The surface this antibody covers on archaeal small ribosomal subunit protein eS6 is made largely of loops, with short stretches of helix and strand alongside. It includes a mostly nonpolar segment rich in proline and glycine, as well as acidic and basic side chains. The binder is an Fv, a pair of heavy-chain and light-chain variable domains.

Target sequence: MEIKLVISDPSSGKAHQFELKDEKARIFLGKKIGDTVDLTPIGFPGYKVKITGGSDKDGFPMRKDVQGTGRRRILLSSGPGYRPREKGIRKRKTVRGNTISEEIVQVNVKVIESGEKSLEELRGG

Starting design: VH: QVQLQQSGPRLVRPSQTLSLTCAISGDSISNASALWSWIRQSPSRGLEWLGRTLGYKPRYNDYAVSVKSRITVNPDTSRNQFTLQLNSVTPEDTALYYCARIEISLFSPPKEYWGQGTLVTVSS VL: QSALTQPASVSGSPGQSITISCTGTSSDVRYFLLVSWYQQHPDKAPKVLLYDVSNRPSGVSSRFSGSKSGNTASLTISGLQAEDQADYHCSSLDSNAKLVFGGGTKLTVL

Predicted complex (target, then binder):
């Protein structure tokens, strides 16, 4: 399992990307959009984040309102997976459920508690 | 070299508070990469992780569910040490207690340094 | 009870290979992550032998190797030597990112 962890930092307005492999990536398995995750055990001391989204191996976006780990075709008005040209137009689109499985390749999170080291420092080592 | 030196009483009576100290040399309690940890060992239960502090942010302390209601780990930056407090002890808390510095990193091998151990007996 | 299961004891003769198992109590791999192995001689603190399943810290002999398949991790000691007689502990993170240990395995070198 390998994921791109995209960490949005509201205090800086920036996003940082980290590649997590195998055991470190698997800490997200079974977590849902909206869950809080403590990143301390995987090398982000003092960081707590909230899962905001992600995408699967074929690029289908996760949606908070779709339960489970699977893909579903749902009727969408807007949001992840569909941006209509005209308001009120709905279309059936394939999306991914709200629960992280081994098929997820990108996990988007936002910082809710910061550690002492900045994300820039952690990337640079 | 990082060294951890433990101190504290070896005998504690039931219902009292067990209090142990781990003094740090060769590193700072405020090191942002270090997890300052307490682990105990008994013949019946083996090794048990009790909890840890980050040193600089005690509200991020984490504790084992089995002791969460009774445990506090306190960093002391002025003395470069951290303490274990375990309230309302029973004979089941009799164990060899270790402090440890555990470092987890994205890119480097973890480094672990353990104290010498303190055998604590809980008995009348 | 321990969150991780190890055999209580194993034995082997000098020069042989032995394997010590460590099994999570759940078949779900989310509860059995970042497995480490520790060696503990009598009256000494545990020392890390392997981390992240199979990686050796500097100074640890290549006779120690690790693997993981599903919910079971293994420590293999090849070319068994008298000084390998010790207690061996596995550890992992549980689903709440808390550190948990196995019950330990006493290795006897015959």
């Amino acid at each position: 399992m390998e994921i791109k962890l995209v960490i949005s930092d509201p205090s800086s307005g920036k996003a940082h990307q980290f590649e997590l492999k195998d055991e470190k990536a698997r800490i997200f398995l079974g977590k849902k959009i909206g869950d809080t995750v403590d990143l301390t055990p995987i090398g982000f001391p003092g960081y707590k984040v909230k899962i905001t989204g992600g995408s699967d191996k074929d690029g289908f976006p996760m949606r908070k309102d779709v339960q489970g780990t699977g893909r579903r075709r749902i009727l969408l008005s807007s949001g992840p997976g569909y941006r209509p040209r005209e308001k009120g137009i709905r279309k059936r689109k394939t999306v991914r459920g709200n629960t992280i499985s081994e098929e997820i390749v990108q996990v988007n999170v936002k910082v809710i508690e910061s550690g002492e080291k900045s994300l820039e420092e952690l990337r640079g080592g | 070299q990082v060294q951890l030196q433990q101190s504290g009483p070896r005998l504690v009576r039931p219902s009292q508070t067990l209090s142990l100290t781990c003094a740090i040399s060769g590193d700072s309690i405020s090191n942002a990469s270090a997890l300052w940890s307490w682990i105990r060992q008994s013949p019946s239960r083996g090794l048990e992780w009790l909890g840890r502090t980050l040193g600089y942010k005690p509200r991020y302390n984490d504790y084992a569910v089995s002791v969460k209601s009774r445990i506090t780990v306190n960093p002391d930056t002025s003395r470069n040490q951290f303490t274990l407090q375990l309230n309302s002890v029973t004979p089941e808390d009799t164990a060899l207690y270790y402090c440890a510095r555990i470092e987890i990193s994205l890119f480097s091998p973890p480094k672990e340094y353990w104290g010498q151990g303190t055998l604590v007996t809980v008995s009348s | 009870q321990s969150a991780l299961t190890q055999p209580a004891s194993v034995s082997g003769s000098p020069g042989q290979s032995i394997t010590i198992s460590c099994t999570g109590t759940s078949s779900d791999v989310r509860y059995f992550l970042l497995v480490s192995w520790y060696q503990q001689h009598p009256d000494k603190a545990p020392k890390v032998l392997l981390y992240d399943v199979s990686n050796r810290p500097s100074g640890v002999s290549s006779r120690f190797s690790g693997s993981k398949s599903g919910n079971t991790a293994s420590l293999t000691i090849s070319g068994l030597q008298a000084e390998d007689q010790a207690d061996y502990h596995c550890s992992s993170l549980d689903s709440n990112a808390k550190l948990v240990f196995g019950g330990g395995t006493k290795l006897t070198v015959l």

Residues are numbered sequentially along each chain, without an antibody numbering scheme. All structures and binding effects here are computed, so experiments might tell a different story. Each candidate is built on and compared with the baseline, the best design up to that point.

The first candidate combines heavy-chain Tyr56Asn and Leu106Tyr, and is predicted to bind far worse than the starting design. In the baseline, heavy-chain Tyr56, in CDR-H2, rests against target Glu116. Heavy-chain Leu106, in CDR-H3, nestles against target Phe18, Gly43 and Phe44 while its backbone hydrogen-bonds to target Lys24. The candidate cannot be placed reliably on the target, so its contacts are unknown, and this comparison cannot separate the two replacements. Neither is kept.

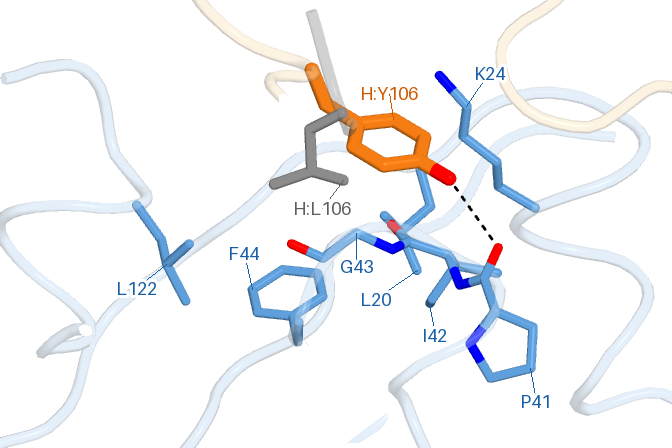
Heavy-chain Leu106Tyr, with the old side chain in gray, the new one in orange, and target residues including Lys24, Gly43 and Phe44 in blue. Only one of the repeated predictions is pictured each time, with dashes for its possible hydrogen bonds; the text goes by what most predictions agree on, which may be fewer bonds.

Heavy-chain Tyr56Lys leaves predicted affinity about where it was. Lysine could in principle pair with target Glu116, but it only grazes the residue that the tyrosine lay against. Nearby, heavy-chain Leu54 gains a contact with target Pro45. The aromatic ring appears dispensable, but with no advantage to the swap, the baseline stands.

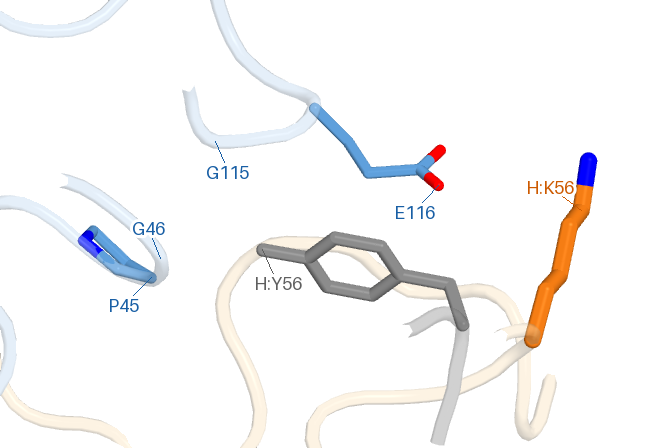
Heavy-chain Tyr56Lys beside target Pro45, Gly46, Gly115 and Glu116.

With heavy-chain Ser105Pro, predicted affinity decreases sharply. This CDR-H3 serine only brushes target Lys24 and Gly43, so its contacts hardly explain the loss, and the candidate has no trustworthy bound structure. Proline restricts the backbone and removes its amide hydrogen, which may distort the loop that presents heavy-chain Leu106. Serine stays.

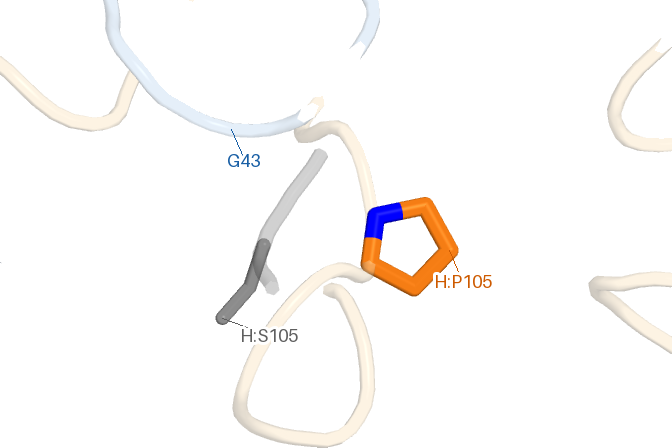
Heavy-chain Ser105Pro next to target Gly43.

Pairing heavy-chain Ala32Trp with Leu106Asp gives a candidate that is far inferior by the score. Heavy-chain Ala32, in CDR-H1, originally sits against target Glu116 and Lys117, where tryptophan may be too bulky. Aspartate, meanwhile, would bring a charge to the nonpolar patch around target Phe18 and Phe44. Either could be responsible, and no dependable complex emerges to show the new contacts. Both are dropped.

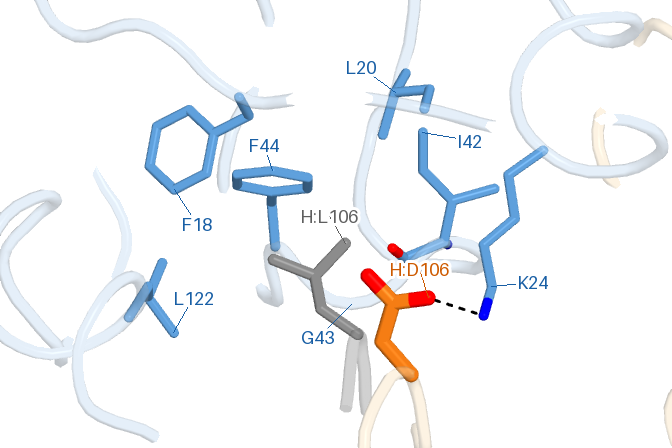
Heavy-chain Leu106Asp among target residues including Phe18, Leu20, Ile42 and Phe44.

Heavy-chain Leu106Ile, on its own, is predicted to bind much more weakly. Isoleucine matches leucine in size and nonpolar character but branches one carbon closer to the backbone. The binding arrangement becomes uncertain, which suggests that the fit against target Phe18, Gly43 and Phe44 depends on shape as well as hydrophobicity. The baseline keeps its leucine.

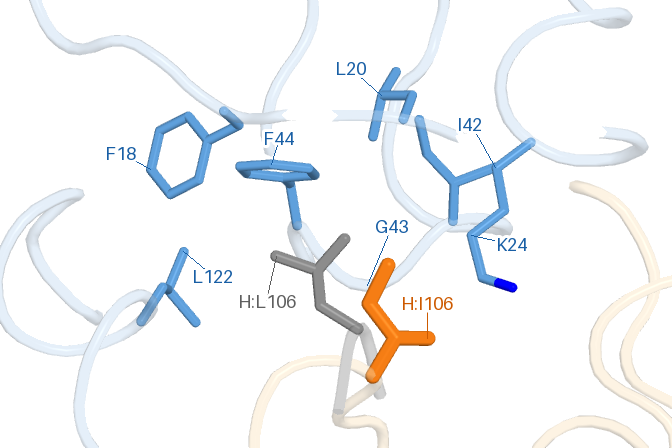
Heavy-chain Leu106Ile with surrounding target residues, including Phe18, Lys24, Gly43 and Phe44.

Light-chain Arg30Glu comes out roughly level with the baseline by the score. The CDR-L1 arginine lies against target Leu29 and Gly30, whereas glutamate makes no lasting contact with the target. Since both the charge reversal and the lost contacts are tolerated, this position probably contributes little. The replacement is not carried forward.

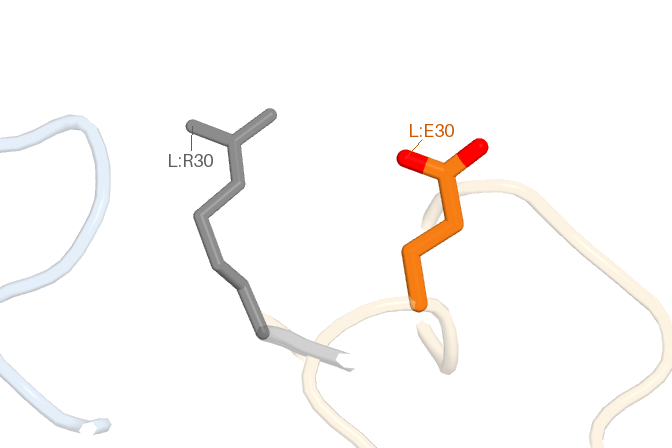
Light-chain Arg30Glu, with the old binder overlaid on the new pose and no target residue near enough to draw.

The next candidate carries heavy-chain Leu106Tyr alone and is predicted to bind far worse. The leucine's fit against target Phe18, Gly43 and Phe44 gives way to a complex that cannot be modelled with confidence, perhaps because the larger ring has no room. This replacement is therefore enough to cause a loss like the first candidate's, without heavy-chain Tyr56Asn. It is set aside.

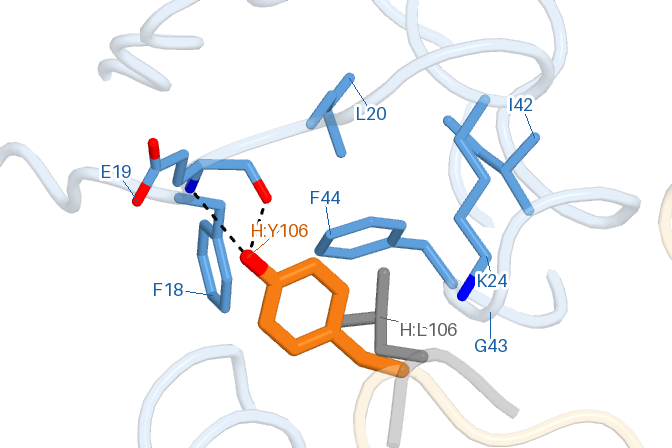
Heavy-chain Leu106Tyr near target residues including Phe18, Glu19, Leu20 and Phe44.

With heavy-chain Ala34Val, predicted affinity increases. Neither side chain at this CDR-H1 position holds a contact with the target, but heavy-chain Leu54 now meets target Pro45. The larger valine may help position the neighboring loops. That is only an inference, since the same contact appeared with heavy-chain Tyr56Lys and brought no overall gain. This candidate becomes the baseline.

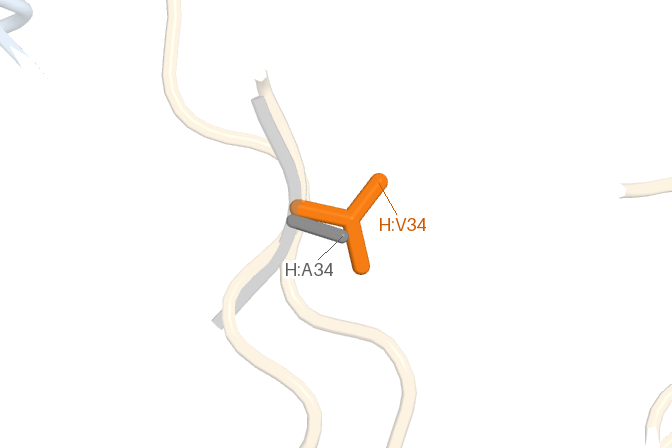
Heavy-chain Ala34Val, with no target residue close enough to appear.

Heavy-chain Ser33Asp is predicted to bind about as well as the new baseline. The serine's hydrogen bond to target Lys117 becomes a salt bridge. A charged group pays more to shed water, which may cancel the added attraction. Serine is retained.

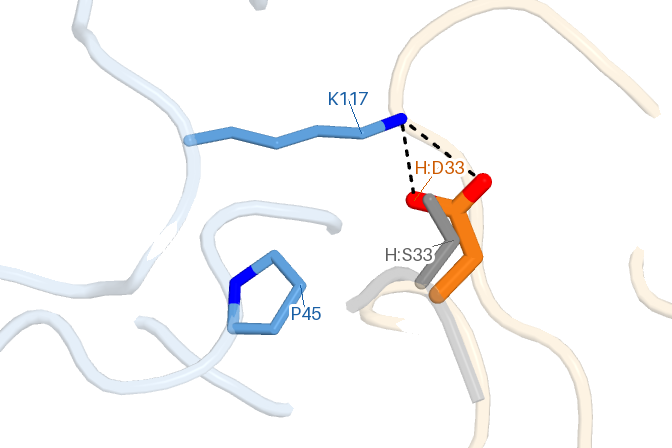
Heavy-chain Ser33Asp alongside target Pro45 and Lys117.

Light-chain Leu34Val is far inferior by the score. This CDR-L1 leucine presses against target Glu23 and also hydrogen-bonds to it through the backbone. Shorter, beta-branched valine might lose the packing or shift that backbone, though the modelled complex is too uncertain to tell. The baseline is unchanged.

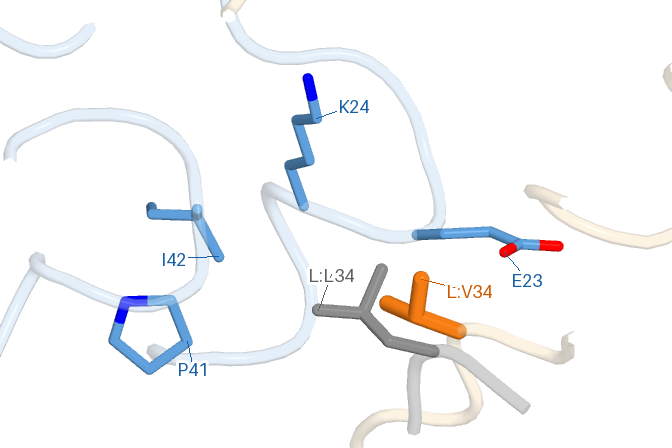
Light-chain Leu34Val with target Glu23, Lys24, Pro41 and Ile42.

A candidate combining heavy-chain Leu106Gln with light-chain Asp52Tyr and Leu93Met is predicted to bind more weakly. The glutamine still touches target Gly43 and Phe44 and hydrogen-bonds to the backbone of target Ile42, but the leucine's contacts with target Phe18 and Lys24 are gone. In CDR-L2, tyrosine removes a negative charge that lay against target Glu23 and leans on target Lys24 instead. In CDR-L3, methionine keeps the leucine's contact with target Pro41. The lost CDR-H3 contacts are a plausible cause, but the effects cannot be separated, and none of the replacements is kept.

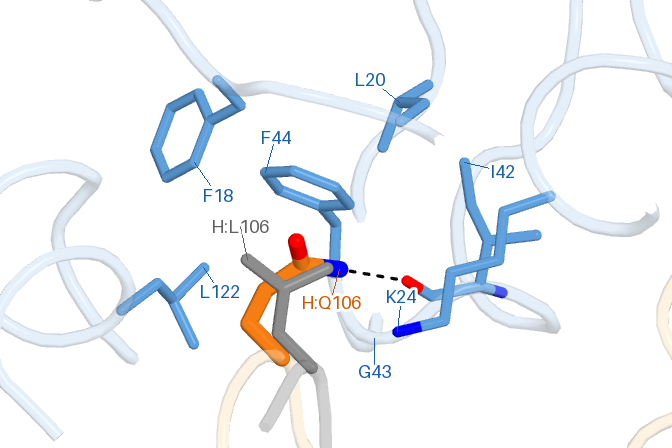
Heavy-chain Leu106Gln among target residues including Phe18, Ile42, Gly43 and Phe44.

Heavy-chain Tyr56Lys and Ile104Val together yield a candidate predicted to bind more tightly. The lysine again only skims target Glu116. In CDR-H3, the baseline's isoleucine touches target Gly43, while the smaller valine settles against the nonpolar rings of target Pro41 and Pro45. Heavy-chain Tyr60 also picks up a contact with target Glu116. The lysine's earlier neutral result points toward the valine, but that was on a different baseline, so the gain belongs to the pair. Both join the baseline.

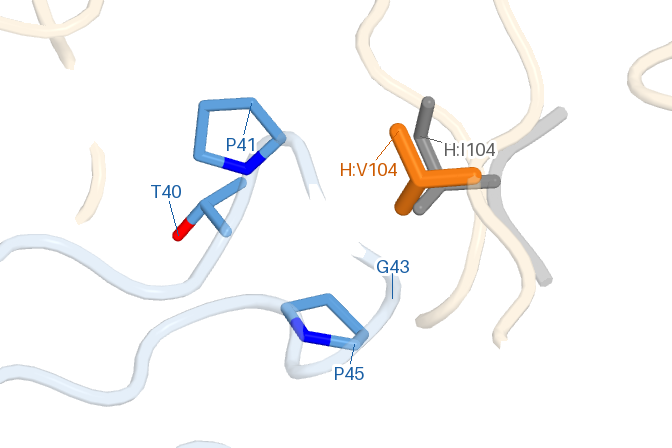
Heavy-chain Ile104Val beside target Thr40, Pro41, Gly43 and Pro45.

Heavy-chain Tyr60Arg makes no clear difference to predicted affinity. The CDR-H2 tyrosine lies along target Gly46, Gly115 and Glu116 and hydrogen-bonds to the backbone of target Ser114. Arginine bonds to the backbones of target Gly46 and Ser114 and forms a salt bridge with target Glu113. Elsewhere, heavy-chain Lys56 pairs with target Glu116, and light-chain Lys68 moves against target Glu23. These polar gains may merely offset the lost aromatic packing and the cost of displacing water. The baseline stands.

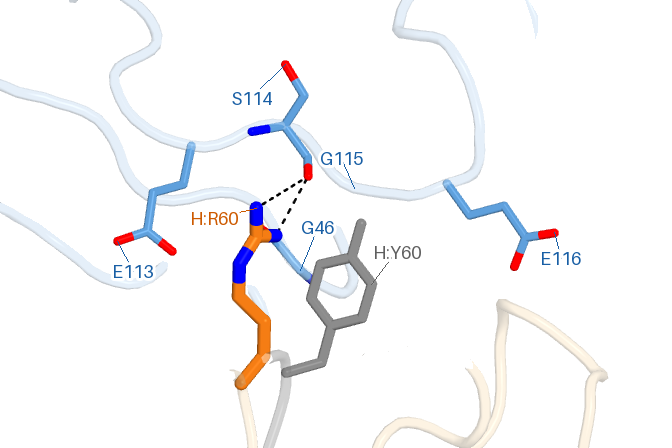
Heavy-chain Tyr60Arg with target Gly46 and the target stretch from Glu113 to Glu116.

Combining heavy-chain Tyr60Leu with light-chain Tyr31Gly and Leu93Tyr produces a candidate that is superior by the score. Heavy-chain Leu60 gives up the tyrosine's hydrogen bond and sits against target Gly46 and Glu113. Light-chain position 31 has no persistent target contact before or after. Light-chain Tyr93 stays on target Pro41, and aromatic rings often pack well against proline. In addition, heavy-chain Arg59 regains the salt bridge to target Glu113 seen in the starting design, and light-chain Ala97 reaches target Asp38. No single replacement can take the credit, and all three are carried forward.

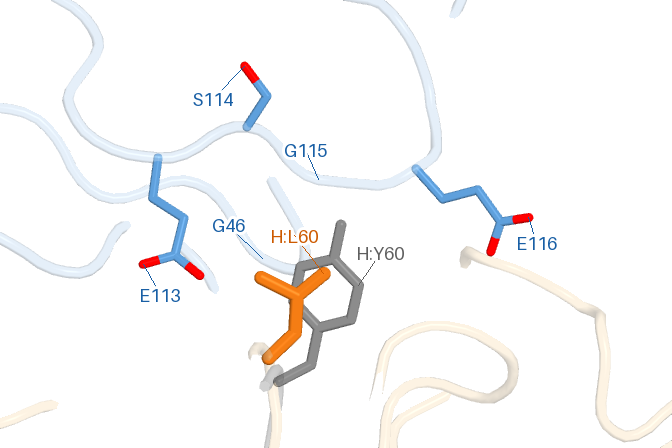
Heavy-chain Tyr60Leu near target Gly46, Glu113, Ser114, Gly115 and Glu116.

That candidate is the best of the series. It carries heavy-chain Ala34Val, Tyr56Lys, Tyr60Leu and Ile104Val, plus light-chain Tyr31Gly and Leu93Tyr. It is predicted to bind far better than the starting design, and its interface is modelled with confidence.

Final design: VH: QVQLQQSGPRLVRPSQTLSLTCAISGDSISNASVLWSWIRQSPSRGLEWLGRTLGKKPRLNDYAVSVKSRITVNPDTSRNQFTLQLNSVTPEDTALYYCARIEVSLFSPPKEYWGQGTLVTVSS VL: QSALTQPASVSGSPGQSITISCTGTSSDVRGFLLVSWYQQHPDKAPKVLLYDVSNRPSGVSSRFSGSKSGNTASLTISGLQAEDQADYHCSSYDSNAKLVFGGGTKLTVL

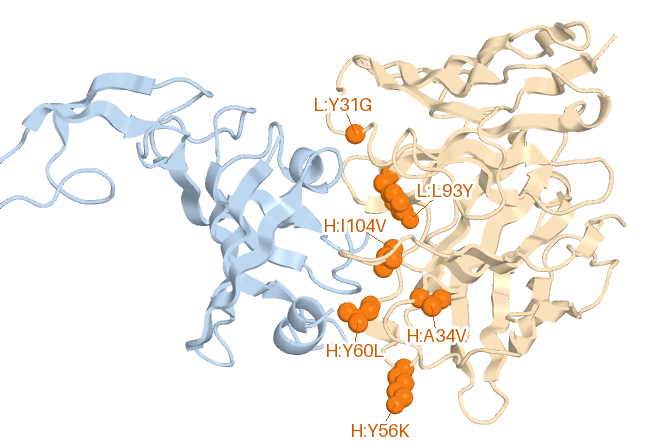
The whole final complex, with the target in pale blue, the binder in pale orange, and side chains that differ from the start as orange spheres.

Against this target, the predictions favor well-fitted, largely nonpolar side chains around the loop from Pro41 to Pro45. The clearest preferences are for leucine at heavy-chain 106, against target Phe18 and Phe44, and leucine at light-chain 34, against target Glu23 and Pro41. Valine is favored at heavy-chain 34, apparently as indirect support. Heavy-chain Val104 and Leu60 and light-chain Tyr93 also suit the interface, though each is supported only in combination with other replacements.

Around these, the best design keeps salt bridges from heavy-chain Arg52 and Arg59 to target Asp38 and Glu113, respectively, and from light-chain Lys68 to target Glu23, although their individual value is untested. Adding charge pairs through heavy-chain 33 or 60 brings no predicted gain, while heavy-chain 56 tolerates lysine and light-chain 30 tolerates glutamate. The predictions argue against proline at heavy-chain 105, valine at light-chain 34, and isoleucine or tyrosine at heavy-chain 106, with less direct evidence against aspartate or glutamine there.